The starting design is a nanobody aimed at an immunity protein 35 domain-containing protein from Flavobacteriales, and it meets this target with all three CDR loops. The complexes described here are computer models, so every binding outcome is a prediction rather than a measurement.

Target sequence: MLTDKEMLQIAERYLKKIGEGSIEAMIYSDDTIKKPYGNIYFFNSKKFILTGEFKYELGGNAPFLVEK

Starting nanobody: QVQLVESGGGSAQPGGSLRLSCAVSGSILSSSVLGWFRQAPGKQRELVARILREDDLTNYADSVKGRFTISRDNGWNTVYLQSNSLKPEDSAVYYCNVFRINGRTGREYEYWGQGTQVTVSS

Residues are numbered sequentially along each chain, not by an antibody scheme. CDR1 sits against the target loop carrying S29 and D30, while CDR2 covers the target's M26 and the helix holding K46, L50 and T51. CDR3 reaches from the target's F48 and G52 to its acidic D31 and the strand residues I33 and F42. Each mutant is compared with the baseline, the best design so far.

The first swap is F99R in CDR3, where the phenylalanine rests on the target's G52. It is predicted to favor binding. The arginine hydrogen bonds to the backbone of the target's L50, probably exploiting an exposed carbonyl near the helix end, to which phenylalanine cannot donate. F99R joins the baseline.

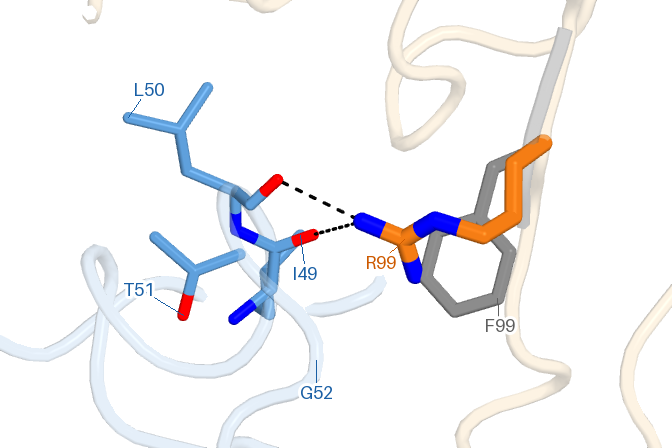
F99R beside the target's I49 to G52, with the old side chain gray, the new one orange and target residues blue. In every panel, a dashed line is a polar contact in that particular model; only those that persist from model to model count as bonds in the text.

L29R replaces a CDR1 leucine lying against the target's D30. It has essentially no effect on predicted binding. Despite its opposite charge, the arginine only packs against that aspartate. Binder R104 gains a hydrogen bond to the target's T32 backbone, while binder R50 and N102 lose theirs to the target's T51 and D31. The baseline stands.

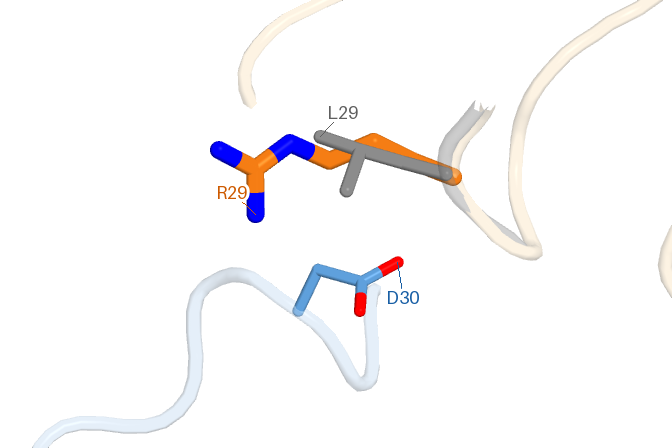
L29R with the target's D30.

I101F changes the CDR3 isoleucine that contacts the target's F48. Upon this swap, the complex is predicted to form less readily. The ring settles on the target's Y28 instead, suggesting that losing F48 is costly. I101 stays.

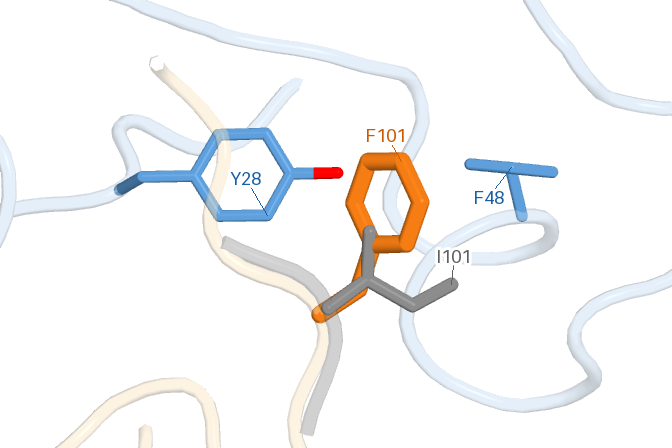
I101F with the target's Y28 and F48.

N102Y replaces the CDR3 asparagine that hydrogen bonds to the target's D31. It renders the binder less potent in the model. The tyrosine only grazes the target's Y28 and F48, and binder R50, R99 and G103 lose hydrogen bonds. The bulky ring seems to shift the binder's seating, and it is discarded.

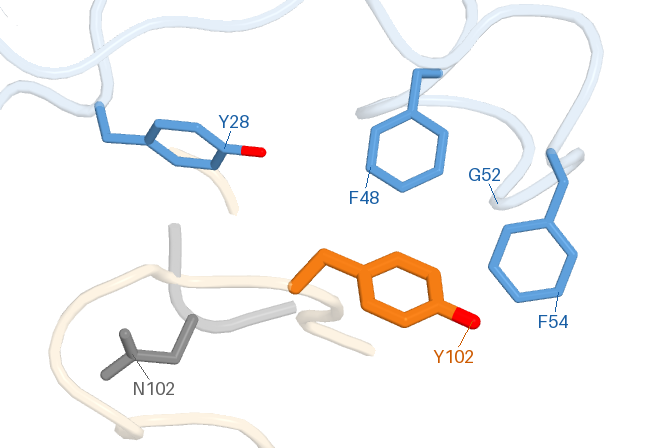
N102Y with the target's Y28, F48, G52 and F54, the old binder superimposed on the new pose.

In R50M+R100N+N102H+R104V, the outgoing CDR2 residue R50 hydrogen bonds to the backbone of the target's L50 and T51. In CDR3, R100 forms a salt bridge with the target's D31, N102 hydrogen bonds to it, and R104 lies on the target's I33 and F42. The set is predicted to disfavor binding. M50 merely packs on the target's L50, N100 finds no steady partner, H102 hardly reaches D31, and V104 touches D31 and F42. The lost polar bonds are a likely cause, though no single swap can be blamed. None is kept.

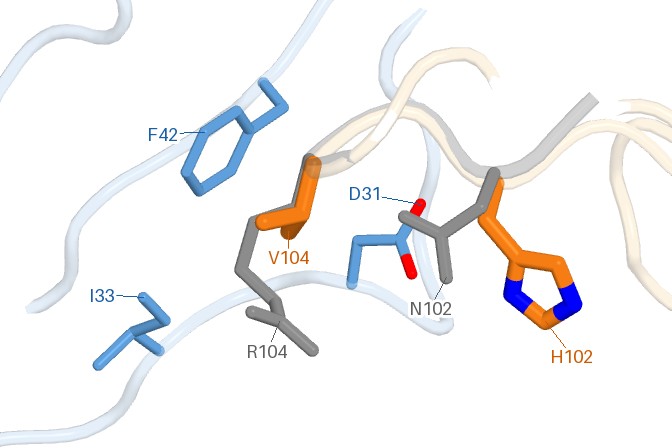
R104V and N102H with the target's D31, I33 and F42.

N102S shortens the side chain that bonds to the target's D31. This weakens predicted binding. Serine only brushes the target's Y28 and D31, and binder I101 leaves the target's F48. With larger and smaller replacements both missing the bond, asparagine appears to have the right reach, and it stays.

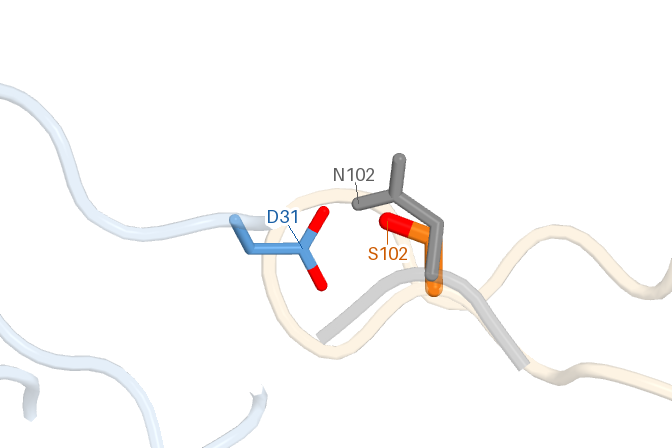
N102S with the target's D31.

L29A+S30R+D55N+L57Y spans CDR1 and CDR2. Binder L29 touches the target's D30, S30 hydrogen bonds to its S29 and D30, D55 pairs with its K46, and L57 covers its K46 and L50. With these swaps, the complex is expected to form less readily. A29 and Y57 keep their partners, but R30 retains only its backbone bond and packing with D30, and N55 scarcely meets the target's M26 and K46. Giving up polar contacts with little packing in return may explain the drop. The baseline is unchanged.

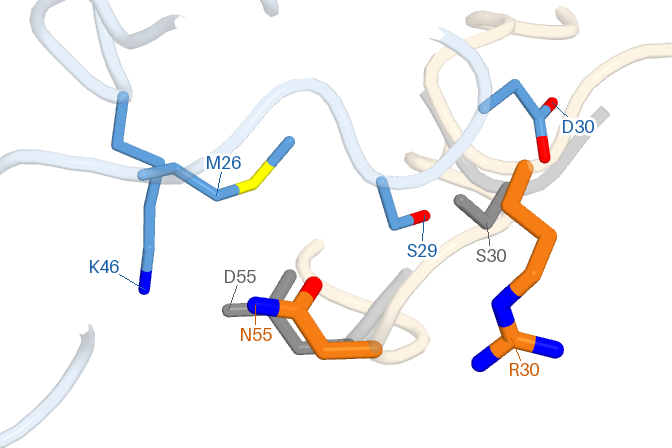
S30R and D55N with the target's M26, S29, D30 and K46.

L29R+L34V+E54A+E108L alters L29, on the target's D30, and CDR2's E54, on its M26, along with L34 and E108, which have no steady target contact. The combination renders the binder more potent in the prediction. R29 and A54 keep the same partners, and V34 and L108 stay off the interface, so contacts do not explain the gain. Removing two glutamates might ease repulsion from the acidic target loop. L29R alone was neutral, which hints at the other swaps or their combination. All four enter the baseline.

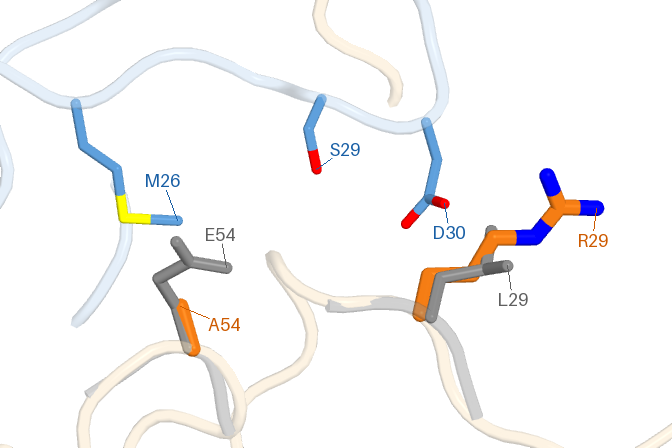
E54A and L29R with the target's M26, S29 and D30.

A54I+R99Q+R104E replaces A54, on the target's M26, R99, now bonded to the backbone of its I49 and L50, and R104, on its I33 and F42. The set is predicted to disfavor binding strongly. No reliable binding arrangement emerges, so new contacts cannot be read. Losing both arginines and adding an acid near the target's D31 are plausible causes. The mutant is dropped.

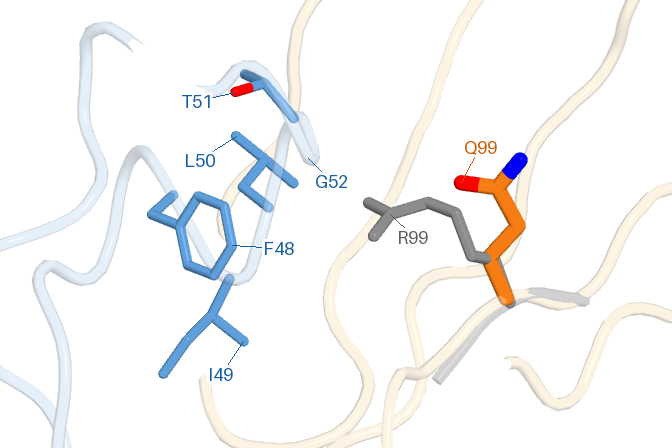
R99Q with the target's F48 to G52, the mutant superimposed on the earlier design's pose.

L52I+L57D+N102R changes the CDR2 leucines that cover the target's M26, K46 and L50, plus the asparagine bonded to its D31. It sharply weakens predicted binding, and the model cannot place the binder with confidence. A charge against the target's greasy L50 may be costly, as may the loss of N102. The baseline holds.

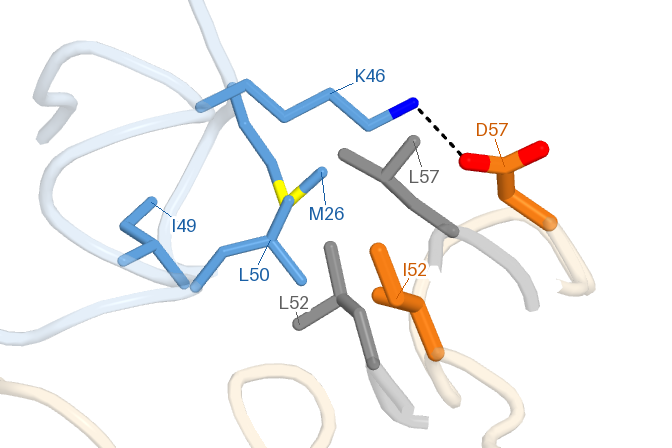
L52I and L57D with the target's M26, K46, I49 and L50.

I101F returns on the current baseline, where the isoleucine still contacts the target's F48. Upon the swap, the complex is predicted to form about as readily. This time the ring stays on F48 and also touches the target's G52, which may be why it is tolerated. A swap's effect can depend on its background. I101 is retained.

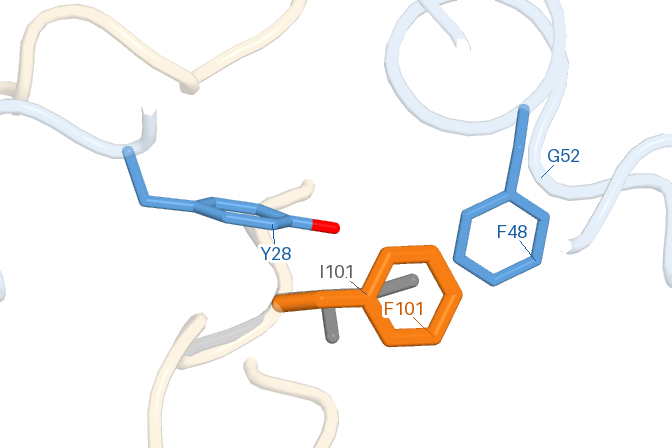
I101F with the target's Y28, F48 and G52.

In L57I+N59S+R100L+I101L, binder L57 covers the target's K46 and L50, CDR2's N59 skims that L50, R100 pairs with the target's D31, and I101 meets its F48. The swaps render the binder less potent in the model. I57 hardly reaches L50, S59 and L100 have no steady contact, and L101 touches the target's Y28 and F48. Binder R29 picks up a salt bridge to D31, apparently too little to offset the thinner packing and the hydrogen bonds lost by binder R50 and N102. Nothing carries forward.

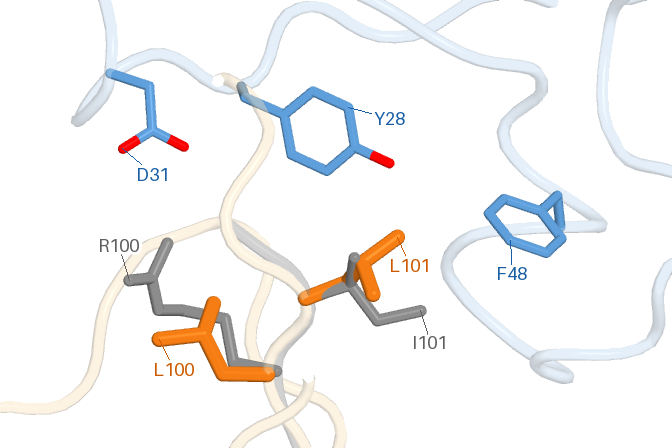
I101L and R100L with the target's Y28, D31 and F48.

V33W enlarges the CDR1 valine that sits against the target's L50. It is predicted to disfavor binding heavily. No dependable pose is found, probably because the indole is too large for the space beside the helix. V33 stays.

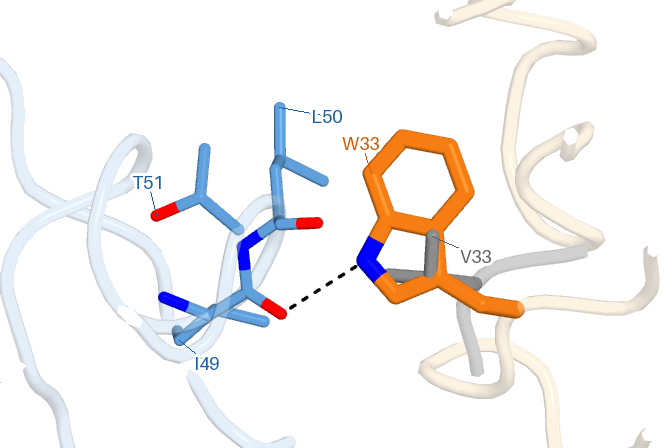
V33W with the target's I49, L50 and T51.

N59Q+R99K+I101P+R104Y replaces N59, at the edge of the target's L50, R99, bonded to the helix backbone, I101, on the target's F48, and R104, on its I33 and F42. This greatly weakens predicted binding and leaves the binder's placement uncertain. Lysine may not reproduce arginine's bonding, and proline may distort CDR3, but the effects cannot be separated. The set is discarded.

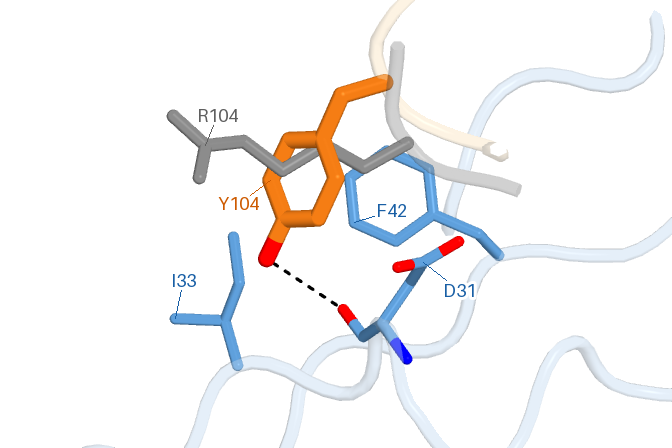
R104Y with the target's D31, I33 and F42.

G103R adds a side chain to the CDR3 glycine whose backbone bonds to the target's D31. Upon this swap, the complex is expected to form far less readily. The arginine keeps that bond and packs against the target's Y28 and F42. However, binder I101 leaves the target's F48, and binder S30 and R99 lose bonds to its D30 and I49. The added bulk seems to pry other contacts apart, so glycine remains.

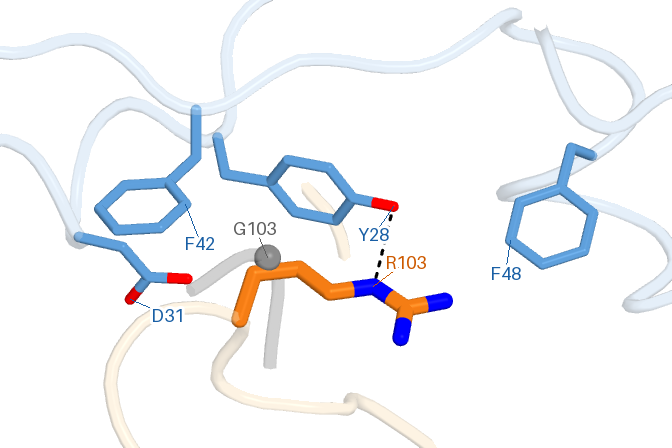
G103R with the target's Y28, D31, F42 and F48.

S30I replaces the CDR1 serine that hydrogen bonds to the target's S29 and D30. It renders the binder neither more nor less potent in the prediction. Isoleucine keeps the backbone bond to D30 and packs against it, suggesting that the hydroxyl is dispensable. The baseline keeps serine.

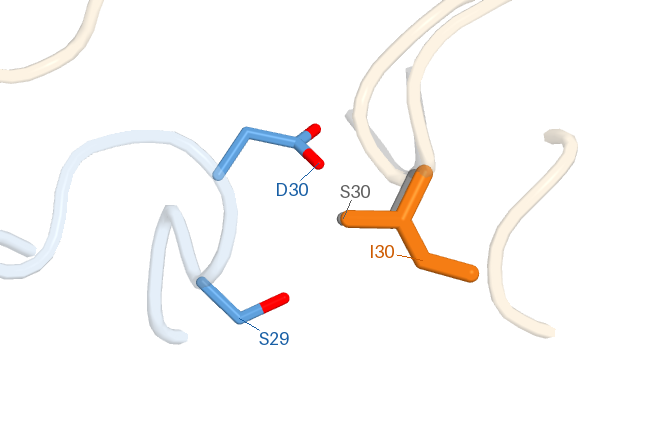
S30I with the target's S29 and D30.

R29N+R99A+R100S+R104Q removes the arginines that touch the target's D30, helix backbone, D31, and I33 and F42, respectively. The set is predicted to disfavor binding severely, and no trustworthy pose results. Stripping so much positive charge and hydrogen bonding from a face opposite an acidic loop is the likely reason. The arginines stay.

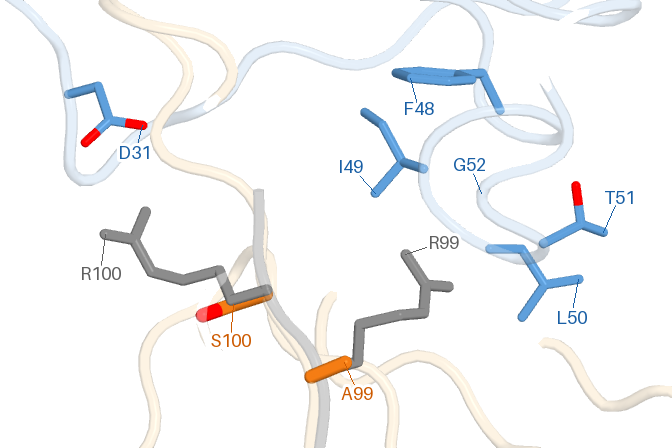
R99A and R100S with the target's D31 and F48 to G52, the mutant superimposed on the earlier design's pose.

R29K+D55Y+N59D changes R29, on the target's D30, D55, paired with its K46, and N59, just touching its L50. The combination improves predicted binding. K29 stays on D30, D59 skims the target's L50 and T51, and Y55 packs against its M26 and K46. Binder L52 gains the target's I49, though it and L57 leave K46, and binder R50 loses its bond to the target's T51. Broader nonpolar packing may outweigh the lost salt bridge, but the tyrosine's share is not isolated. All three swaps are kept.

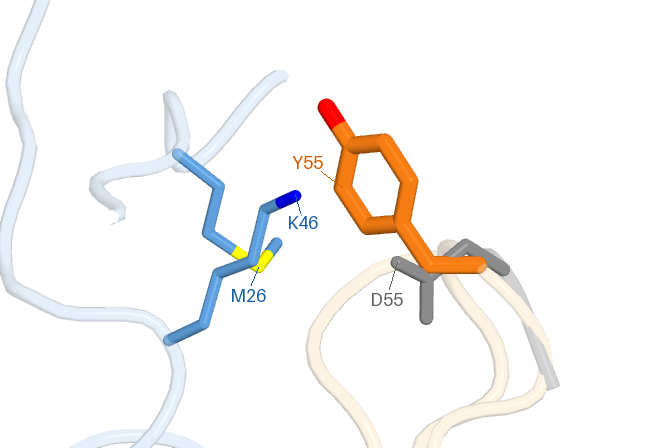
D55Y with the target's M26 and K46.

That mutant, L29K+L34V+E54A+D55Y+N59D+F99R+E108L relative to the start, is the best overall. It is predicted to bind far better than the starting design, with a confidently modeled interface.

Final nanobody: QVQLVESGGGSAQPGGSLRLSCAVSGSIKSSSVVGWFRQAPGKQRELVARILRAYDLTDYADSVKGRFTISRDNGWNTVYLQSNSLKPEDSAVYYCNVRRINGRTGRLYEYWGQGTQVTVSS

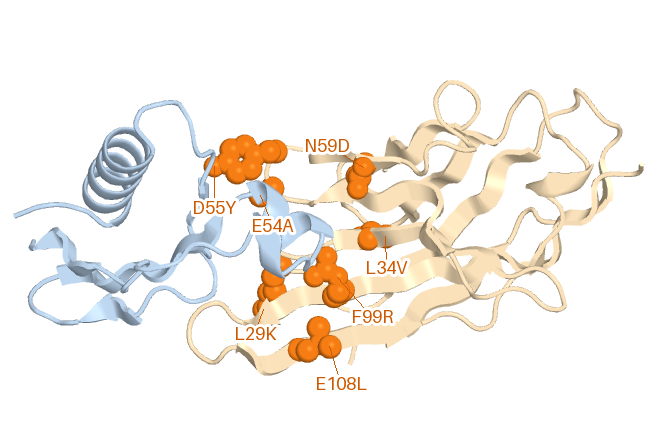
The final complex, target pale blue and binder pale orange, with side chains that differ from the start as orange spheres.

Against this target, the predictions favor a binder that grips both the acidic loop and the neighboring helix. The target's D31 is best served by R100, N102 and the backbone of G103, with R104 lying across the target's I33 and F42. The helix wants an arginine at binder position 99 to bond to its backbone, and a hydrophobic residue at 101 that stays on its F48. The target's M26, I49 and L50 suit nonpolar packing from binder V33, L52, A54, Y55 and L57, with binder R50 alongside, and a salt bridge to the target's K46 appears optional. Binder positions 29 and 30 are more forgiving. The predictions argue against bulk at binder positions 33 and 103, against replacing N102, and against combinations that strip arginines from CDR3.